Fitting a helical minibinder to glutamyl-tRNA amidotransferase

A surface that mixes charged and nonpolar side chains poses a chemical problem: a binder must cover the oily patches without burying charges that have no partner. The helical site on this glutamyl-tRNA amidotransferase, from a candidate bacterial phylum, was such a surface, with methionine, leucine and phenylalanine lying among acidic and basic residues. All complexes were modeled, and all binding outcomes were predictions rather than measurements.

The target sequence was: MSLTQDIRKNMFEASKVGDTKCADILKMVLADIKNEEIVLGESLTDEQVLKVLRKQKKRVEDSIEGFTKMNREDLISKEKEQLKVLETYLPALMSEEDITKVIKKVIDESGASSMRDMGLVMGKSMKELGDMADGNTVRNIVQGLLS

The starting binder, 94 residues long, was: SKREEKIKLMKAVMRHEVREFIEGFTEEQFILILKVFYKVEETLESPDKVEEIGKKEYEKMKKKGGIDVSDKEAKKKIKELKEKLRKVWDEYNQ

Predicted structure:
């Protein structure tokens, strides 16, 4: 069963038992998947679906940040519930400590020493880390190590 | 910048309003409204452009055979989206 089919099944089950918060975020994910499929002209692979899920997670995280600045605890609570649902489909991310170990290895193996090497280190690090690390997190760590 | 943070906050509120707005919509209605919303969000245009953008996106989706929403229903939902986004926009641009 594809990841799209899993998400659709779970959306229907959530709707059936009246879990509208779960159903609503999964409906948005399915709509995003469909819109990407229309653009692409074919069904998304599981890897492409994971990218859709990560994009939704980023949107939810950005919303939490904004609502925190506005002191809207009622909206923060709703967003956090939706974040939990999205996270059930995403592989565990590496800790910053483990990401740093990979980046240090890349720096050592490449001979990188300064910010002029930023692009080289980012490219190699993202190739090794793949979907296990957020690109902004990797960028921040690389900047800290090369500066 | 303060401008970039204001835009980020406005978008977060808009996403919240759209999420509540589409509650109870059929899948075809979801797809339409989210497509229009993402285009509005991408261009950062005032809500005055929502109906124009909505009509263009709806016609594209109809042409590809990817949507089963009547012209009347699409126009109605796009207008409702415009009104919801207008409220948020006015709050952050007054």
């Amino acid at each position: 069963m594809s990841l799209t089919q899993d998400i659709r099944k779970n959306m229907f089950e959530a709707s059936k038992v009246g879990d509208t918060k779960c159903a609503d975020i999964l409906k948005m994910v399915l709509a995003d998947i469909k819109n990407e499929e229309i653009v692409l002209g074919e069904s998304l692979t599981d890897e492409q679906v994971l990218k859709v899920l990560r994009k939704q997670k980023k949107r939810v995280e950005d919303s939490i940040e904004g609502f925190t600045k506005m002191n809207r605890e009622d909206l923060i609570s709703k967003e956090k519930e939706q974040l939990k649902v999205l996270e059930t489909y995403l592989p565990a991310l590496m800790s910053e400590e483990d990401i740093t170990k990979v980046i240090k290895k890349v720096i050592d193996e490449s001979g990188a020493s300064s910010m002029r090497d930023m692009g080289l280190v980012m490219g190699k690090s993202m190739k090794e880390l793949g979907d296990m690390a957020d690109g902004n997190t990797v960028r921040n760590i690389v900047q800290g190590l090369l500066s | 910048s303060k401008r970039e943070e204001k835009i980020k906050l406005m978008k977060a509120v808009m996403r919240h309003e759209v999420r509540e707005f589409i509650e109870g919509f059929t899948e075809e209605q979801f797809i339409l409204i989210l497509k229009v919303f993402y285009k509005v969000e991408e261009t950062l245009e005032s809500p005055d452009k929502v109906e124009e953008i909505g009509k263009k996106e709806y016609e594209k989706m109809k042409k590809k055979g990817g949507i089963d929403v009547s012209d009347k229903e699409a126009k109605k939902k796009i207008k409702e989206l415009k009104e919801k986004l207008r409220k948020v926009w006015d709050e952050y641009n007054q």

Each design was made by mutating the template, meaning the best binder so far.

The first design changed glutamate 5 to glutamine in helix 1, where the glutamate formed a salt bridge with target Lys69. The variant was predicted to bind about as well as the template. Glutamine hardly reached the lysine, suggesting that the ion pair contributed little.

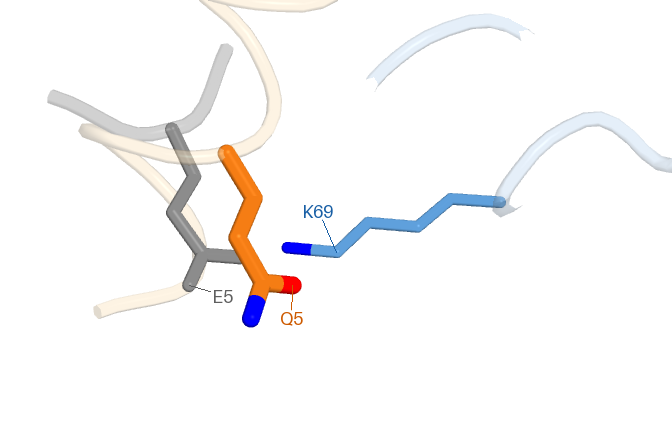
Glutamate 5 to glutamine beside target Lys69, with the old side chain gray, the new one orange and target residues blue. The close-ups each come from a single predicted structure, whose polar contacts are dashed; a bond that most other predictions lack is treated as absent in the text.

In helix 2, isoleucine 31 to alanine shortened a side chain resting against target Ala31 and Lys34. This was a predicted gain for binding, and the design became the template. Alanine kept both contacts and added a backbone hydrogen bond to target Asn35, perhaps because less bulk let the helix settle closer.

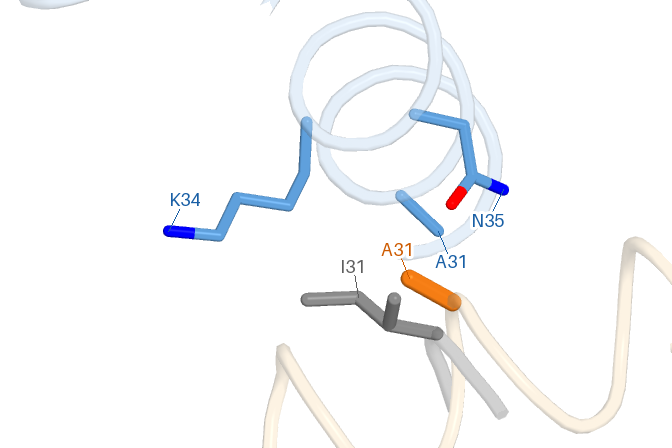
Isoleucine 31 to alanine, with target Ala31, Lys34 and Asn35.

Tryptophan 89 to glutamate altered a helix 4 position with no persistent target contact. Predicted affinity was essentially unaltered. Glutamate also stayed clear of the target, which probably explained the tolerance.

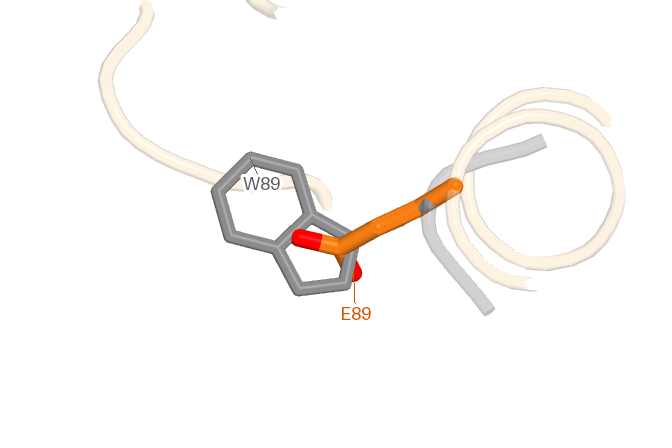
Tryptophan 89 to glutamate, with no target residue near enough to draw.

Lysine 8 to leucine replaced the helix 1 salt bridge partner of target Glu65. Variant and template were computed to bind similarly. Leucine lay against target Glu65, Gly66 and Lys69, so packing may have substituted for the ion pair.

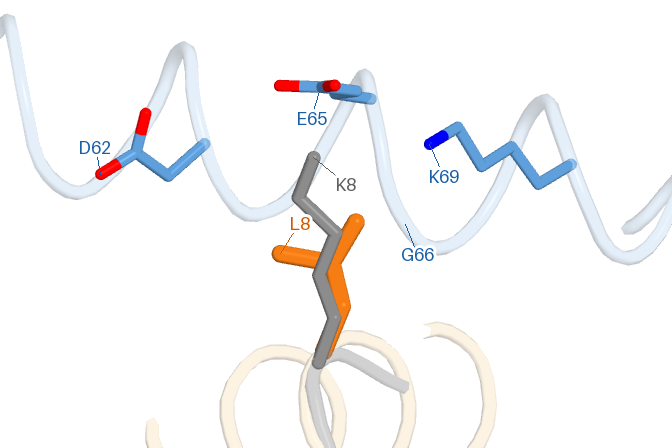
Lysine 8 to leucine, with target Asp62, Glu65, Gly66 and Lys69.

Arginine 19 to asparagine changed a helix 1 residue that touched target Ile25, Met28 and Gln82 and paired with Glu79. The mutation was predicted to be binding-neutral. Asparagine touched only target Lys78, and the contacts did not explain why this cost so little.

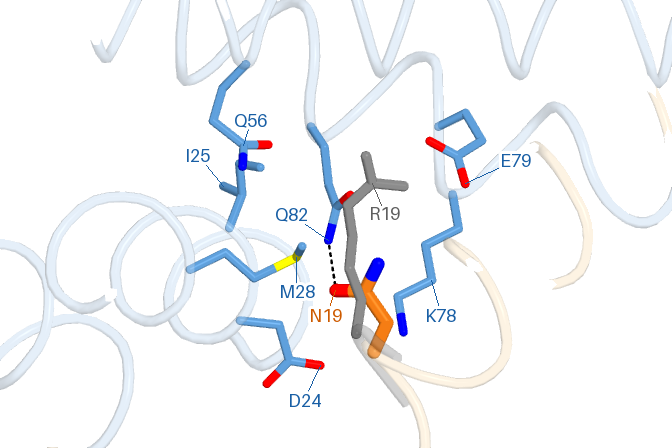
Arginine 19 to asparagine, with target Ile25, Met28, Lys78, Glu79 and Gln82.

Valine 13 to tyrosine enlarged a helix 1 residue that only grazed target Phe67. Modeled affinity stayed about level. Tyrosine packed against target Phe67 and Leu75 and hydrogen-bonded to Arg72, so extra contacts alone did not ensure an advantage.

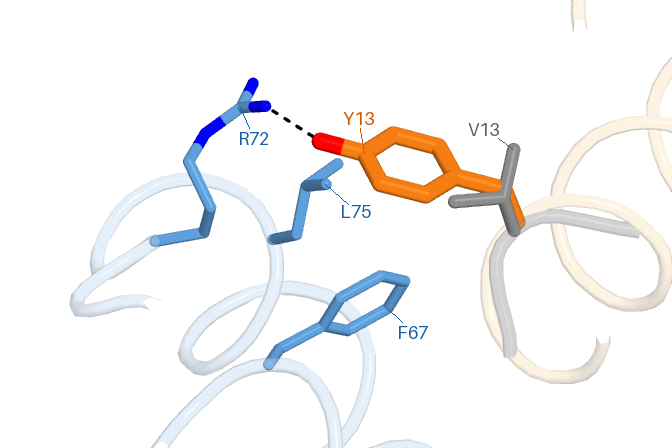
Valine 13 to tyrosine, with target Phe67, Arg72 and Leu75.

The next design combined phenylalanine 25 to leucine, in a loop position without steady target contact, and tyrosine 38 to phenylalanine, in helix 2. The tyrosine hydrogen-bonded to target Asp32 and Gln56 and leaned on Asp32 and Arg59. The variant was predicted to bind more weakly than the template. Lacking the hydroxyl, Phe38 kept only the Arg59 contact. Either the lost hydrogen bonds or altered packing within the binder could have been responsible.

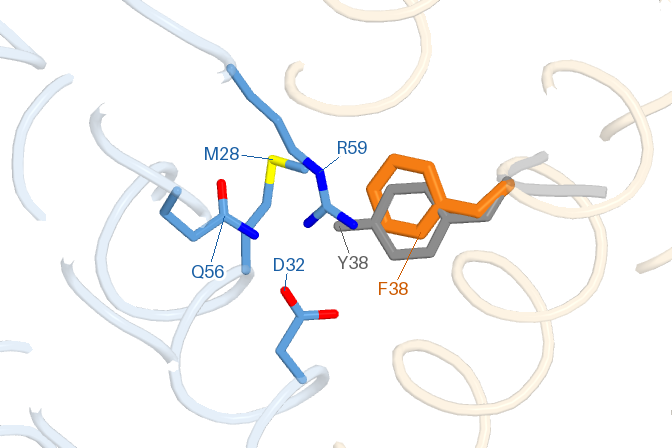
Tyrosine 38 to phenylalanine, with target Met28, Asp32, Gln56 and Arg59.

Glutamate 27 to arginine reversed a helix 2 charge that paired with target Arg8. The reversal was computed to be neutral for binding. Two positive charges now lay close together, but new contacts elsewhere, including binder Lys64 against target Ile38, may have compensated.

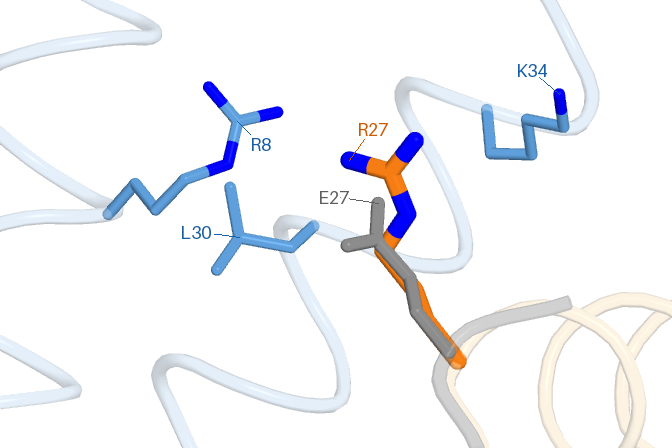
Glutamate 27 to arginine, with target Arg8, Leu30 and Lys34.

Arginine 15 to lysine in helix 1 came with lysine 35 to glycine in helix 2. The original residues rested on target Arg59 and Asn35, respectively. Predicted affinity was compromised. Lys15 formed a salt bridge with target Glu79, while Gly35 scarcely met Asn35. Glycine may have loosened the helix, although neither mutation was tested alone.

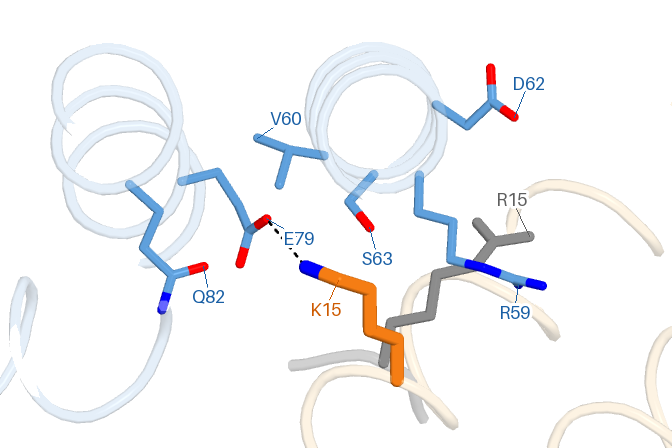
Arginine 15 to lysine, with target residues including Arg59, Ser63 and Glu79.

Glutamate 28 to glutamine and alanine 31 to threonine were made together in helix 2. The glutamate paired with target Lys34, and the alanine contacted target Ala31, Lys34 and Asn35. The variant was expected to bind much like the template. Gln28 lost steady contact and Thr31 touched only Lys34, suggesting that neither the salt bridge nor the backbone hydrogen bond was essential.

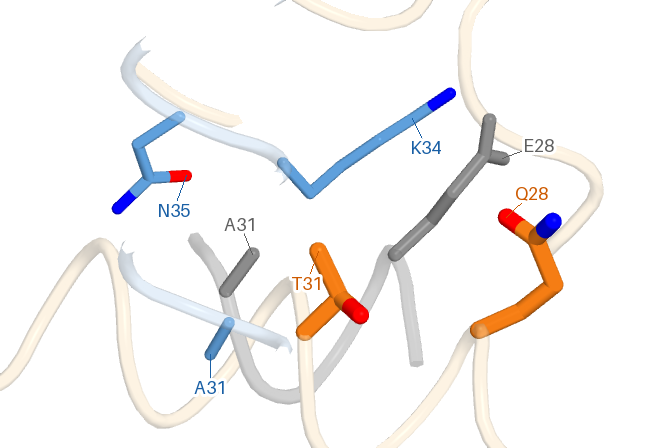
Alanine 31 to threonine and glutamate 28 to glutamine, with target Ala31, Lys34 and Asn35.

Histidine 16 to tyrosine enlarged a helix 1 ring lying against target Phe67 and Leu75. The change was modeled as binding-neutral. Tyrosine kept both contacts and added packing and a hydrogen bond with target Lys78, perhaps worth little in competition with water.

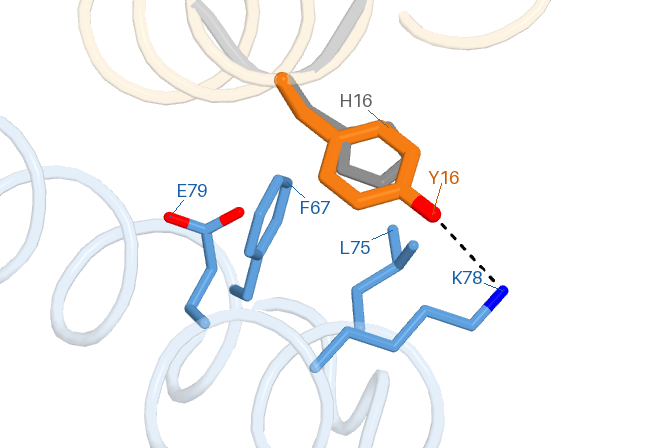
Histidine 16 to tyrosine, with target Phe67, Leu75, Lys78 and Glu79.

Histidine 16 to glutamine instead put an amide against the same two target residues. Computed affinity was about the same. Glutamine touched target Phe67 and hydrogen-bonded to Glu79 and the Leu75 backbone, so a ring appeared unnecessary.

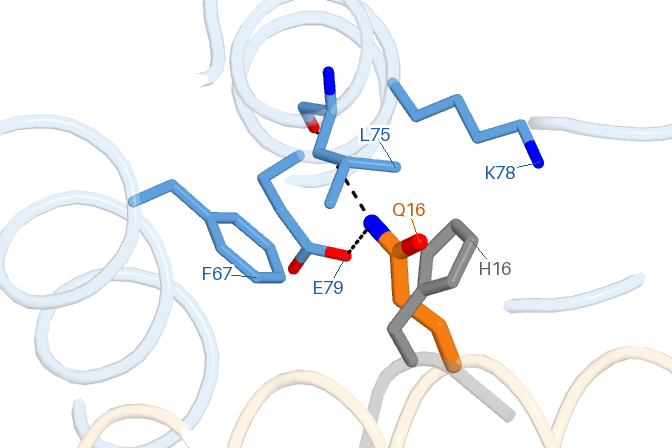
Histidine 16 to glutamine, with target Phe67, Leu75, Lys78 and Glu79.

Isoleucine 22 to valine trimmed a helix 1 residue touching target Asp24 and Lys27. Variant and template were predicted to bind alike. Valine kept the Lys27 contact, and binder Arg19 met Asp24, possibly making up the difference.

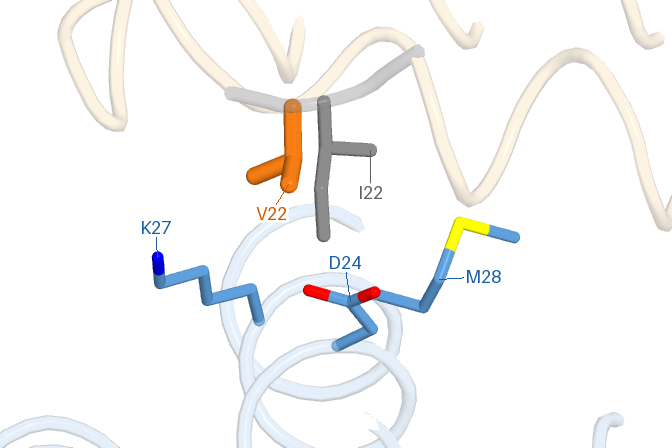
Isoleucine 22 to valine, with target Asp24, Lys27 and Met28.

Valine 18 to aspartate changed a helix 1 residue packed against target Met28. This was a predicted loss for binding. Aspartate still touched the methionine, and the likely cost was stripping water from a carboxylate beside a nonpolar side chain.

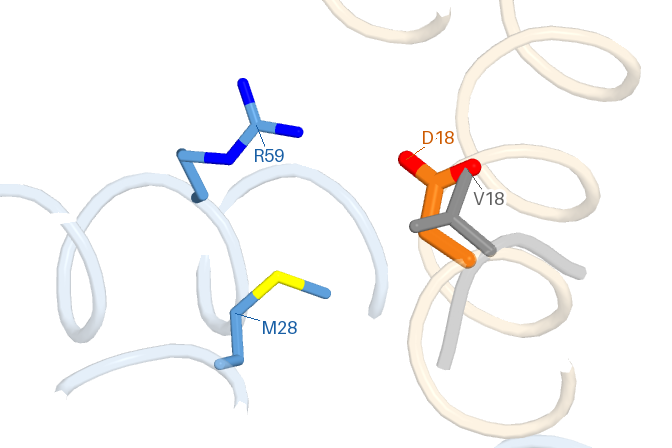
Valine 18 to aspartate, with target Met28 and Arg59.

Lysine 8 to asparagine revisited the salt bridge with target Glu65. Expected affinity was largely unchanged. Asparagine made no lasting contact, implying that the bridge was dispensable even without the packing that leucine had supplied.

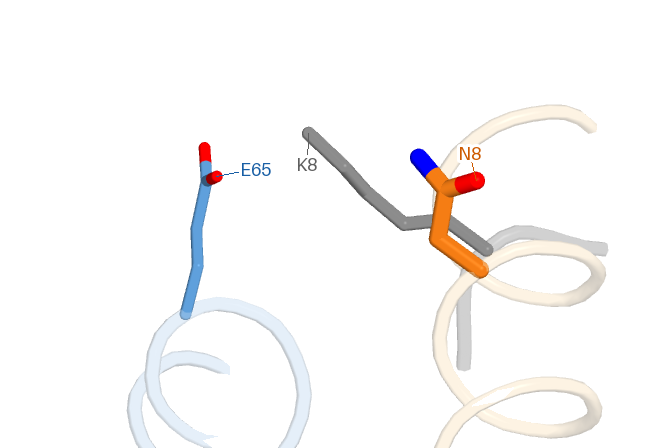
Lysine 8 to asparagine, with target Glu65.

Arginine 15 to leucine was paired with tyrosine 38 to phenylalanine. Both original residues touched target Arg59, and the tyrosine also hydrogen-bonded to Asp32 and Gln56. The variant was computed to bind about as well as the template. Phe38 again lost those bonds, while Leu15 lay against target Met28 and Arg59. Either leucine offset the loss, or the earlier setback with Phe38 owed more to binder position 25.

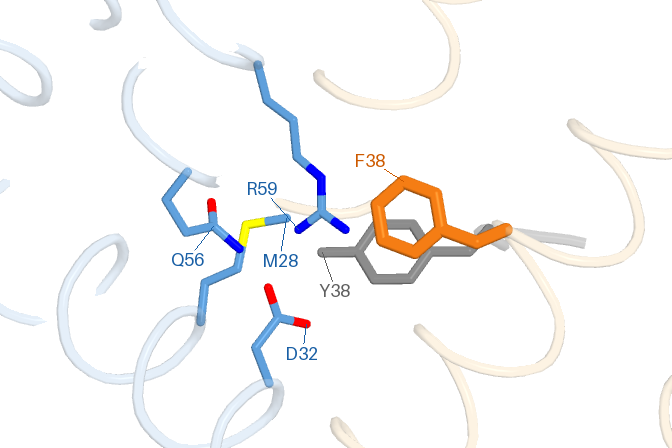
Tyrosine 38 to phenylalanine, beside target Met28, Asp32, Gln56 and Arg59.

Leucine 9 to methionine and arginine 19 to lysine were combined in helix 1, on a template still carrying only isoleucine 31 to alanine. The leucine touched target Met70, and the arginine contacted target Ile25, Met28, Glu79 and Gln82. The pair gave a large predicted gain for binding, and this design became the template. Met9 spread across target Gly66, Lys69 and Met70. Lys19 kept the Met28 contact and Glu79 salt bridge and hydrogen-bonded to Gln82. Flexible, unbranched side chains may have fitted these surfaces better, but the credit could not be divided between them.

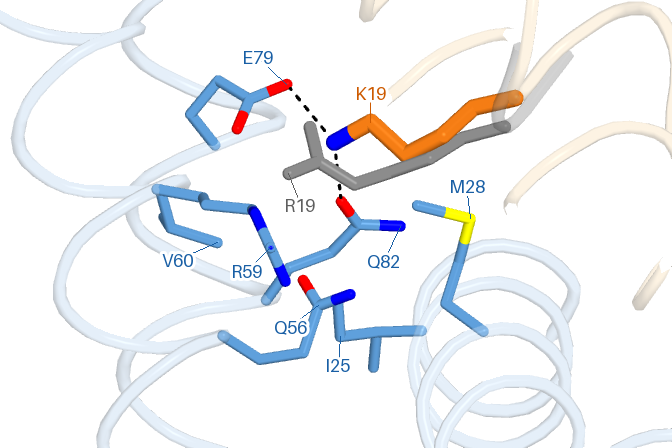
Arginine 19 to lysine, with target residues including Met28, Glu79 and Gln82.

Phenylalanine 30 to isoleucine replaced a helix 2 ring resting on target Met28 and Ala31. Predicted affinity improved, and the mutation was kept. Isoleucine touched only target Ala31, and some packing elsewhere disappeared. The contacts did not explain the gain, though a smaller side chain may have eased crowding.

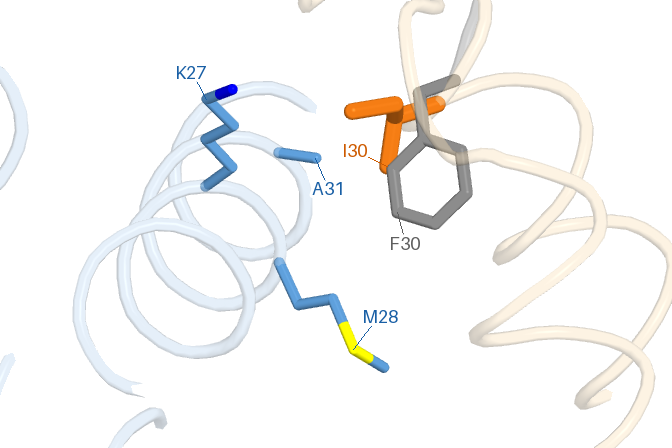
Phenylalanine 30 to isoleucine, with target Lys27, Met28 and Ala31.

This design, carrying Met9, Lys19, Ile30 and Ala31, was the best overall. Its interface was modeled with confidence, and it was predicted to bind far better than the starting binder.

Its sequence was: SKREEKIKMMKAVMRHEVKEFIEGFTEEQIALILKVFYKVEETLESPDKVEEIGKKEYEKMKKKGGIDVSDKEAKKKIKELKEKLRKVWDEYNQ

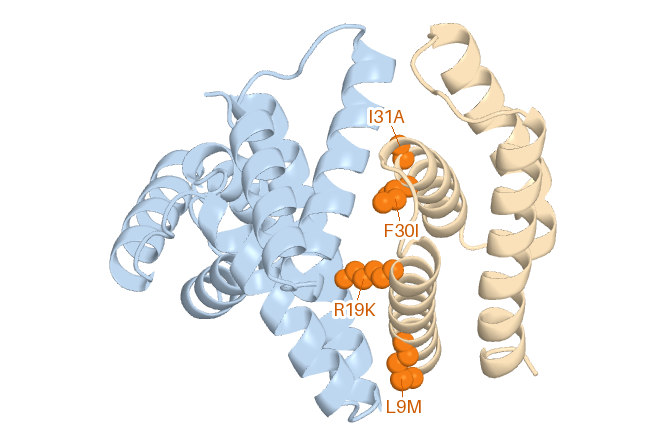
The final complex, with the target pale blue, the binder pale orange and side chains that differ from the start as orange spheres.

The predictions favored an interface carried by two binder helices. On helix 1, they favored methionine at position 9, against target Gly66, Lys69 and Met70, together with lysine at 19, reaching target Glu79 and Gln82. Nonpolar valine at 18 suited target Met28. On helix 2, they favored modest bulk opposite target Ala31, with isoleucine at 30 and alanine at 31. The best design also kept Leu34 against target Met28 and Tyr38 bonded to target Asp32 and Gln56, although neither was tested alone.

The predictions argued against aspartate at binder position 18 and against two combinations, Leu25 with Phe38 and Lys15 with Gly35. They were largely indifferent to the salt bridges from binder positions 5, 8, 27 and 28, and to added contacts at 13 and 16. Overall, they favored well-fitted nonpolar side chains around the target's methionines over simply adding contacts.